# A Minibinder for a Deinococcus Phosphoglycerate Mutase Family Protein

The target was a phosphoglycerate mutase family protein from Deinococcus, possibly a single domain of it. Its site comprised two strands and the surrounding helices and loops. All structures and binding outcomes described here were computed by a prediction model rather than measured.

Target sequence: MNIILVRHAQSANNLLYDETGSSEGRHADPPLTELGHTQAAALADFARTDATWQGVTHLYCSLTRRAVQTAAPLAAALGLGVQGLALAYEAGGLFQRDAEGVPQPVPGLTHAELLAESPALRWPPELPPAALGGRL

Starting 81-residue binder: DRDDGLIFYAVVQAADLRNDPRFRRILRAIERRDGIDIDLDGRRPDRRFGRFRIVVVFDSDFPDLASPRRDYIEIVRIRFR

This is the structural model for those sequences.
Amino acid sequence: MNIILVRHAQSANNLLYDETGSSEGRHADPPLTELGHTQAAALADFARTDATWQGVTHLYCSLTRRAVQTAAPLAAALGLGVQGLALAYEAGGLFQRDAEGVPQPVPGLTHAELLAESPALRWPPELPPAALGGRL
Amino acid sequence: DRDDGLIFYAVVQAADLRNDPRFRRILRAIERRDGIDIDLDGRRPDRRFGRFRIVVVFDSDFPDLASPRRDYIEIVRIRFR
Repeated sequence: MNIILVRHAQSANNLLYDETGSSEGRHADPPLTELGHTQAAALADFARTDATWQGVTHLYCSLTRRAVQTAAPLAAALGLGVQGLALAYEAGGLFQRDAEGVPQPVPGLTHAELLAESPALRWPPELPPAALGGRL
Repeated sequence: DRDDGLIFYAVVQAADLRNDPRFRRILRAIERRDGIDIDLDGRRPDRRFGRFRIVVVFDSDFPDLASPRRDYIEIVRIRFR
């Protein structure tokens, strides 16, 4: 058994924190940055020729925009579908802080919107088609 | 690995993540979706699971790899020995 965890590539929130030292102004469901897309592409290029990665049988991702965007180049490189997982890995799911700093849940992207990020995405069979990504 | 400036690669024992609620949530979600039951104790991986190589792209940091900087993509290989 081999399990490989891939932390999503650089998101807009990661860049915000790197530049300001604060999460103030964070996006609830951030996209990858330009560097983040470069990182995802570099991993996919490595995976095209690496024996361990070419032996991968299953590719999963959480249903957040940043995770799906990270997985898309890997799916193409490996010739695999992306199996969407119903549970977000970040505690509490997608959220945005209100004026008092209290976390408020927010919806993620629809199935169709996430398919636009990765055409190889396969929706979790236990979720209805109308469910929103990133919801717990 | 490692030194192209874009990829960070680490190896972690499954036993060290056994009680991590995020790792357990990932494995439970895989089981729910595809019926793949993974031995979280890491003592005796089923020979059926020796045929599976699983990649999971996730949306948060593990504490051992937590970094605010994202100069590279982080990859953790989980060993079950």

The binder's second strand, residues 53–58, lay between target strands Asn2–Arg7 and His58–Cys61, forming backbone hydrogen bonds with both. Each step made swaps in the working design, the best binder so far, and only an improvement replaced it.

## 1. Phe49Ala and Glu74Gln

The binder's loop residue Phe49 rested on target Met1, and third-strand Glu74 formed a salt bridge with target Arg7. The ranking held steady. Gln74 kept its backbone bond to Arg7 and Ala49 gained one to Met1, so the salt bridge seemed dispensable.

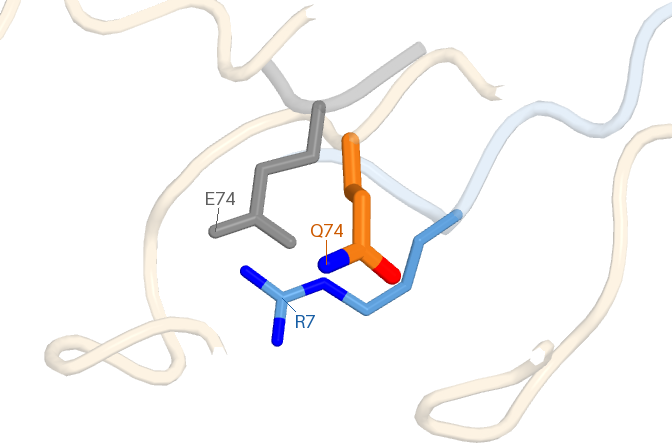
Glu74Gln beside target Arg7, with the old side chain gray, the new one orange and the target blue. In every panel, a dashed line is a polar contact in that particular model; a bond that most other predictions lack is treated as absent in the text.

## 2. Ala66Val and Arg77Trp

Loop residue Ala66 grazed target Arg7, while third-strand Arg77 brushed target residues 2–4 and Thr52. Predicted affinity was essentially unchanged. Neither replacement made lasting contact, so the added hydrophobic surface probably went unused.

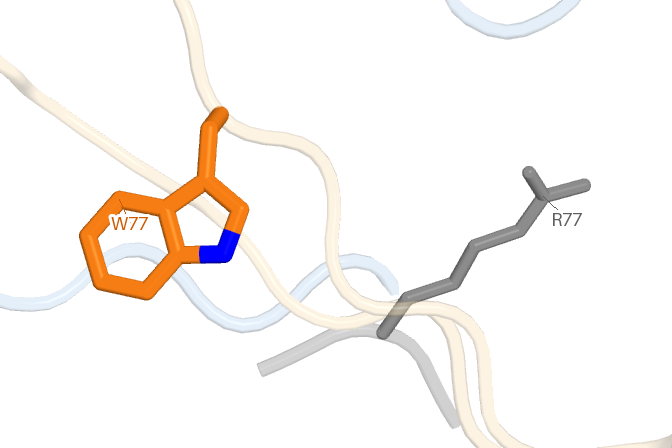
Arg77Trp, with the old binder overlaid on the new pose and no target residue nearby.

## 3. Ile54Phe and Val56Glu

In the second strand, Ile54 touched target Met1 and Tyr60, and Val56 touched target Leu5 and Tyr60. The variant ranked far worse and could not be placed reliably. A buried charge at 56 or crowding at 54 may have been responsible.

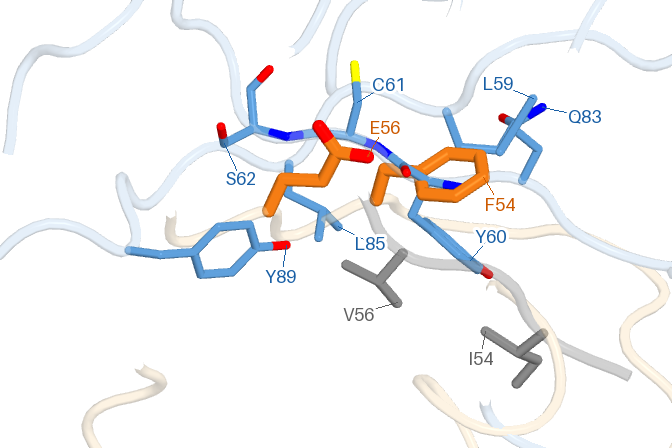
Ile54Phe and Val56Glu, overlaid on the earlier pose near target Tyr60, Cys61 and Leu85.

## 4. Phe52Leu and Ile73Leu

In the binder's loops, Phe52 lay against target His58, and Ile73 against target Ala9 and Leu43. The design ranked about the same. Leu52 met target Met1 instead and Leu73 lost steady contact, suggesting that neither original side chain was essential.

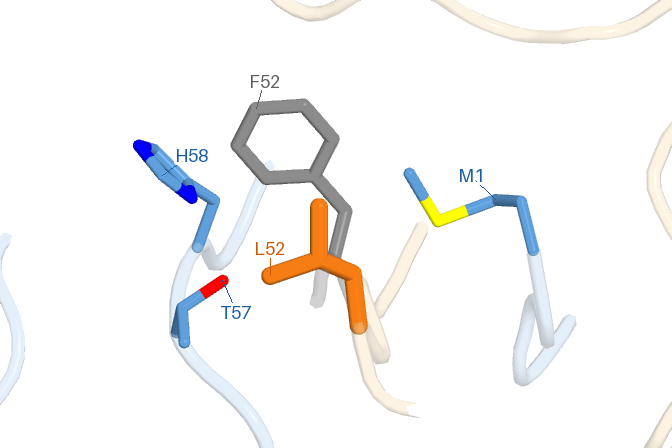
Phe52Leu near target Met1, Thr57 and His58.

## 5. Asp34Tyr and Asp61Glu

Second-helix Asp34 hydrogen-bonded to target Tyr60, and loop residue Asp61 formed a salt bridge with target Arg7. Predicted affinity fell sharply, and no dependable pose emerged. Replacing a small hydrogen-bond acceptor with a bulky ring was the more drastic change, but neither swap was tested alone.

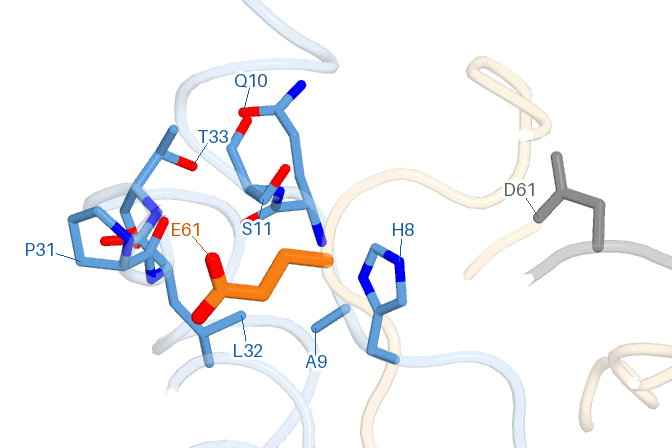
Asp61Glu, overlaid on the earlier pose near target His8, Ala9 and Gln10.

## 6. Arg33Asp and Arg70Asp

Second-helix Arg33 touched target Tyr60 and Pro125 and hydrogen-bonded to the target's Gln83 and its backbone at Arg122 and Trp123. Binder loop residue Arg70 skimmed target Gln10, Asp18 and Gln39. This pair ranked worse. Asp33 lost those contacts and sat near target Glu126, while Asp70 lay near target Asp18, so charge repulsion probably contributed.

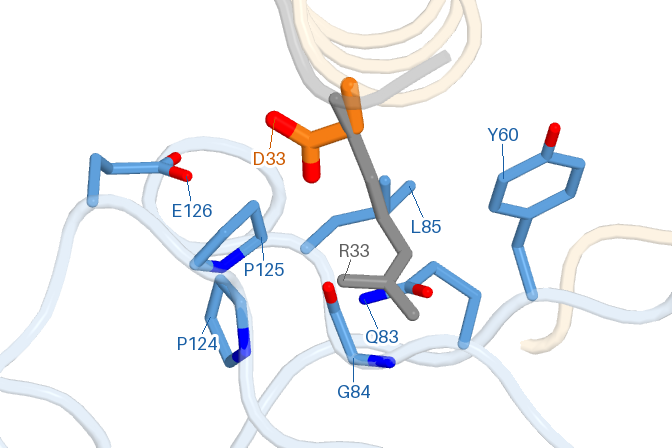
Arg33Asp near target Tyr60, Gln83, Pro125 and Glu126.

## 7. Arg22Tyr and Val56Phe

Second-helix Arg22 lightly touched target Tyr89, and strand residue Val56 met target Leu5 and Tyr60. The ranking hardly moved. Tyr22 hydrogen-bonded to the backbone of target Ala88, and Phe56 additionally reached target Cys61, Leu85 and Ala88. The ring apparently fitted, but the extra contacts brought no net gain.

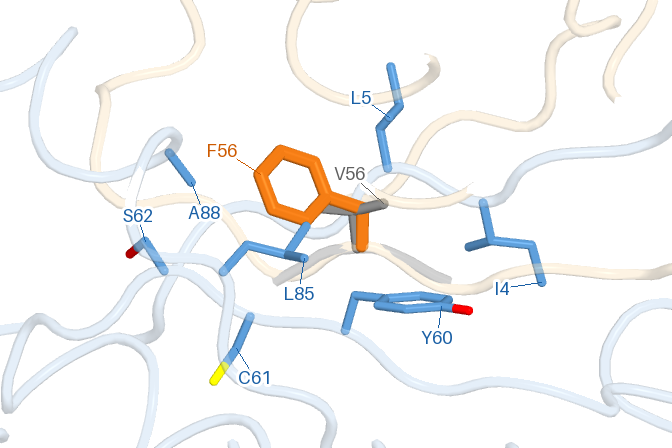
Val56Phe among target Leu5, Tyr60, Cys61, Leu85 and Ala88.

## 8. Val57Ile and Arg70Thr

Second-strand Val57 occupied a pocket formed by target Val6, Cys61, Ala67, Thr70 and Ala71, while binder Arg70 lay at the interface's edge. Predicted affinity rose, and this became the working design. Ile57 touched the same residues, and binder Thr70 made no stable contact. An extra methylene may have filled the largely nonpolar pocket more snugly, although either swap could have supplied the gain.

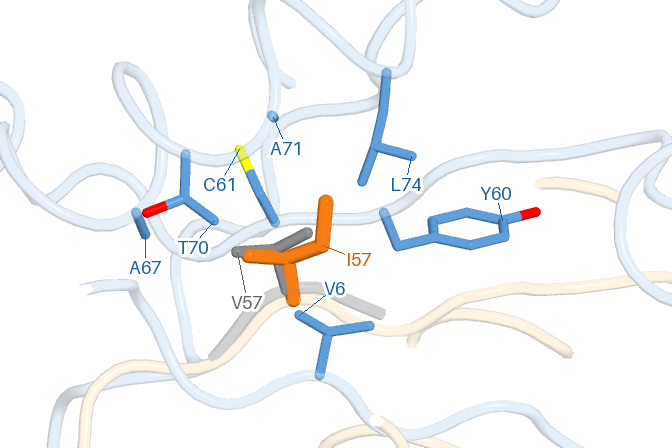
Val57Ile among target Val6, Cys61, Ala67, Thr70 and Ala71.

## 9. Phe58Leu and Ser60Gln

Phe58, ending the second strand, covered target Leu5, Val6 and Arg7. Binder loop residue Ser60 made backbone hydrogen bonds to target Arg7 and His8. The result ranked worse. Leu58 gave up Leu5 and Arg7, both new residues met target Tyr89, and binder Ile57 lost its backbone bond to target Ser62. The strand's end had probably loosened.

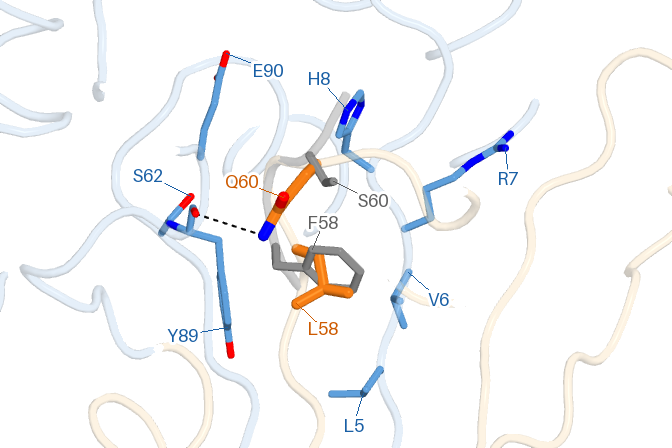
Phe58Leu and Ser60Gln near target Leu5, Arg7, Tyr89 and Glu90.

## 10. Val11Glu and Tyr72Ser

First-strand Val11 leaned on target Asn2, and loop residue Tyr72 grazed target Leu5. Predicted affinity fell. Glu11 only brushed target Ile3, Ile4 and Thr52, and Ser72 had no lasting partner. A carboxylate may have suited those mostly nonpolar neighbors poorly.

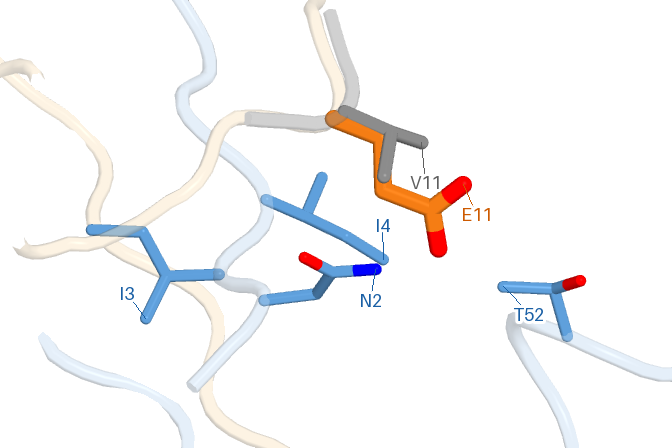
Val11Glu near target Asn2, Ile3, Ile4 and Thr52.

## 11. Asp59Pro and Glu74Gln

Loop residue Asp59 touched target Thr64, hydrogen-bonded to target Ser62 and formed a salt bridge with target Arg66. Binder Glu74 by now had no regular contact. The variant ranked far worse, with no trustworthy pose. Since Glu74Gln was tolerated in step 1, the likelier cause was proline, which lacks both the carboxylate and a backbone NH.

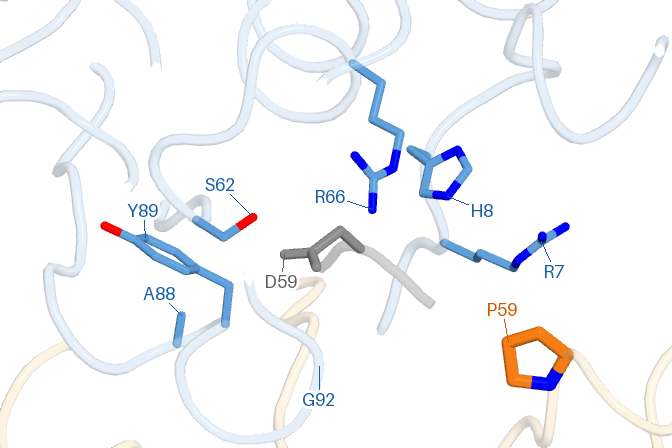
Asp59Pro, overlaid on the earlier pose near target His8, Ser62 and Arg66.

## 12. Ile38Phe and Val56Phe

Loop residue Ile38 skimmed target Met1 and Ile3, and Val56 paired its backbone with target Ile4 and Val6. Predicted affinity fell steeply. Phe38 pressed against Met1 and Ile3, and Phe56 against target Leu5, Tyr60, Cys61 and Leu85, while binder Ile54 lost Met1. Phe56 was tolerated in step 7, so Phe38 or the combined bulk may have caused strain; the contacts alone did not explain so large a loss.

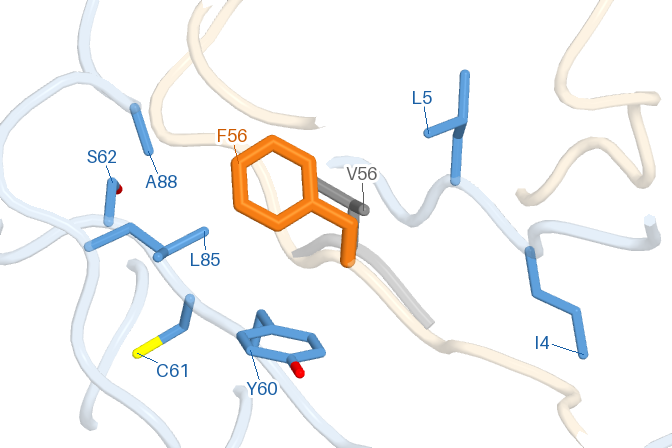
Val56Phe near target Leu5, Tyr60, Cys61 and Leu85.

## 13. Ile38Thr and Ile57Thr

Binder Ile38 lay loosely beside target Met1 and Ile3, and binder Ile57 filled the pocket by target Val6. The design ranked far worse, and its pose shifted. Thr38 touched Met1, while Thr57 lost target Cys61 and hydrogen-bonded to the backbone of target Ala67. A hydroxyl may have suited the pocket poorly, though position 38 could also have mattered.

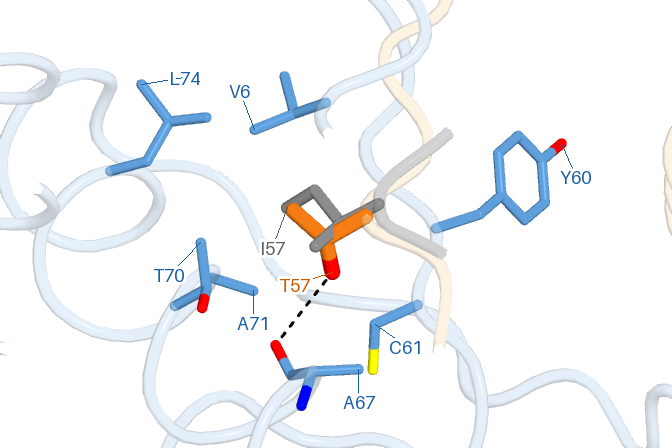
Ile57Thr among target Val6, Cys61, Ala67 and Thr70.

## 14. Tyr9Gln and Ile57Val

First-strand Tyr9 nestled against target Ile4, Leu43, Phe46 and Trp53, and the second swap returned the pocket residue to valine. The ranking stayed about level. The pose shifted, Gln9 merely grazed Phe46, and Val57 kept the pocket contacts. Neither tyrosine nor isoleucine appeared indispensable, which cautioned against crediting step 8 to Ile57 alone.

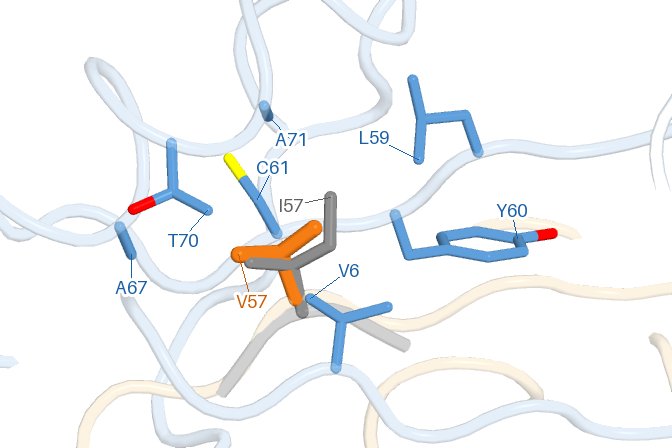
Ile57Val among target Val6, Cys61, Ala67 and Ala71.

## 15. Ala10Ser and Ala66Arg

First-strand Ala10 paired its backbone with target Leu5, while binder loop residue Ala66 had no steady partner. Predicted affinity showed little change. Ser10 kept the pairing, which presumably depended little on the side chain, and Arg66 only brushed target Arg7.

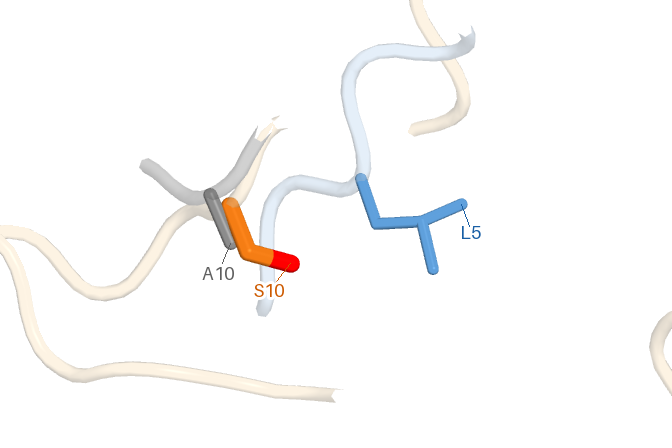
Ala10Ser beside target Leu5.

## 16. Ala10Gly and Arg22Lys

Binder Ala10 bonded to the backbone of target Leu5, and second-helix Arg22 to that of target Ala88. The variant ranked alongside the working design. Gly10 preserved its bond and Lys22 did not, suggesting that the Ala88 bond contributed little.

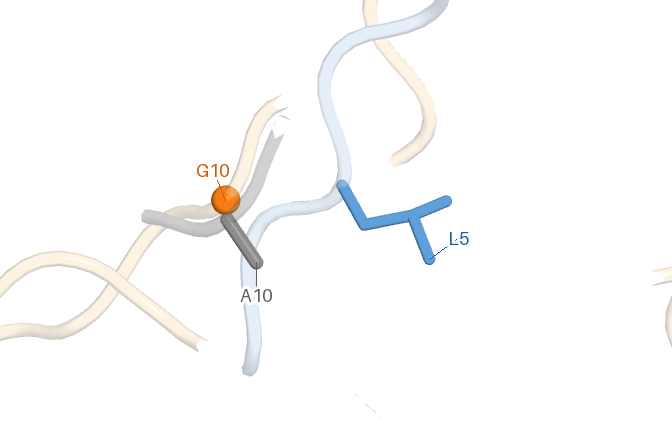
Ala10Gly beside target Leu5.

## 17. Tyr9Arg and Ala14Pro

Binder Tyr9 sat on the hydrophobic patch around target Phe46. First-helix Ala14 touched target Ile3 and paired its backbone with target Met1. Predicted affinity fell. The pose shifted, neither new residue held contact, and binder Ala10 lost its bond to target Leu5. Either a charge facing the patch or proline's missing NH could have unseated the first strand.

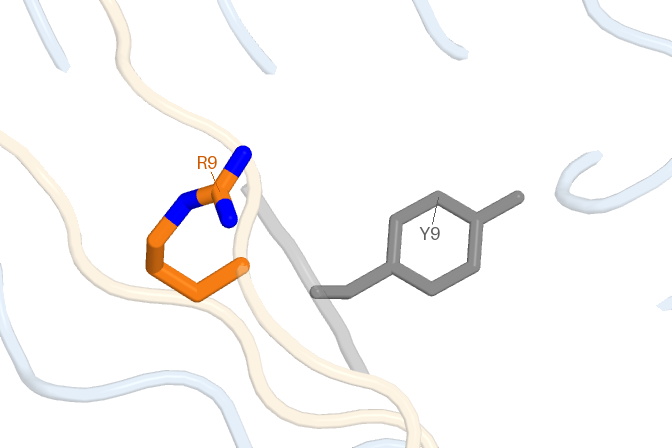
Tyr9Arg, with the old binder overlaid on the new pose and no target residue nearby.

## 18. Leu6Phe and Asp61Pro

First-strand Leu6 made a backbone hydrogen bond to target Gln39, and loop residue Asp61 now only grazed target Arg7. The variant ranked better and became the working design. Both positions kept their contacts, and binder Pro63 settled against target Leu5. Proline may have stiffened the loop favorably, but the contacts did not reveal which swap helped.

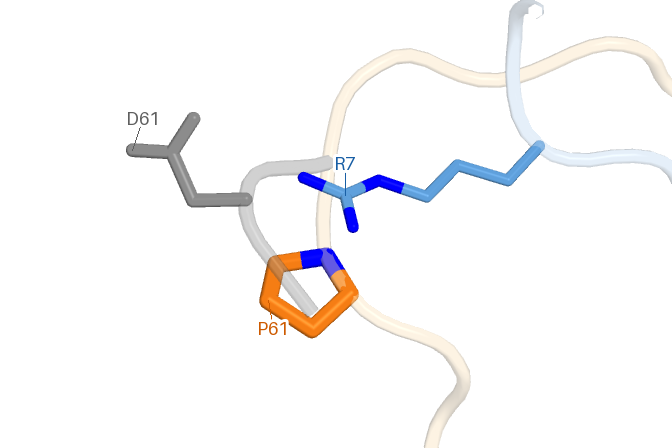
Asp61Pro near target Arg7, with the old binder overlaid on the new pose.

## The final design and the target's preferences

The best design, from step 18, carried Leu6Phe, Val57Ile, Asp61Pro and Arg70Thr. It ranked far better than the start, with a confidently predicted interface.

Final sequence: DRDDGFIFYAVVQAADLRNDPRFRRILRAIERRDGIDIDLDGRRPDRRFGRFRIVVIFDSPFPDLASPRTDYIEIVRIRFR

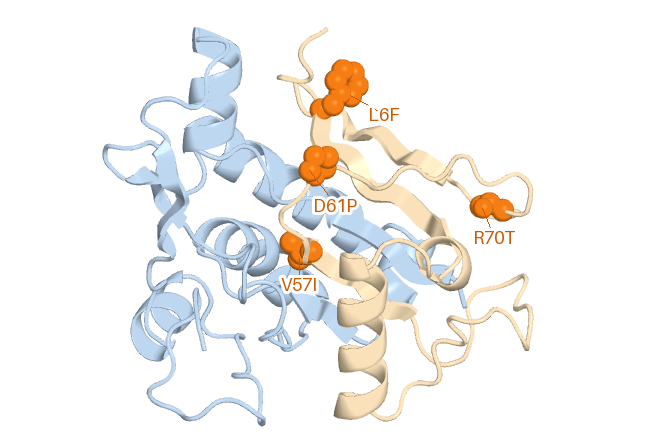
The final complex, with the target pale blue, the binder pale orange and the side chains that differ from the start as orange spheres.

The predictions favored a hydrophobic binder strand paired between the target's strands, with Ile54, Val56, isoleucine or valine in the pocket at 57, and Phe58 over target Leu5 and Arg7. Polar binder residues flanked it: Asp59 facing target Arg66, Asp34 facing target Tyr60, and Arg33 reaching the target's backbone. The binder's first strand added further pairing, accepting small residues at 10 and faring best with nonpolar Val11. Phe6 with Pro61, and Ile57 with Thr70, were favored as pairs.

Because swaps came in twos, the features to avoid remained inferences: charge at binder positions 9, 11 or 56, acids at 33 and 70, a polar group at 57, and proline at 14 or 59. Lower rankings also accompanied aromatic rings at 34 or 54, loss of the ring at 58, and both replacements of Ile38.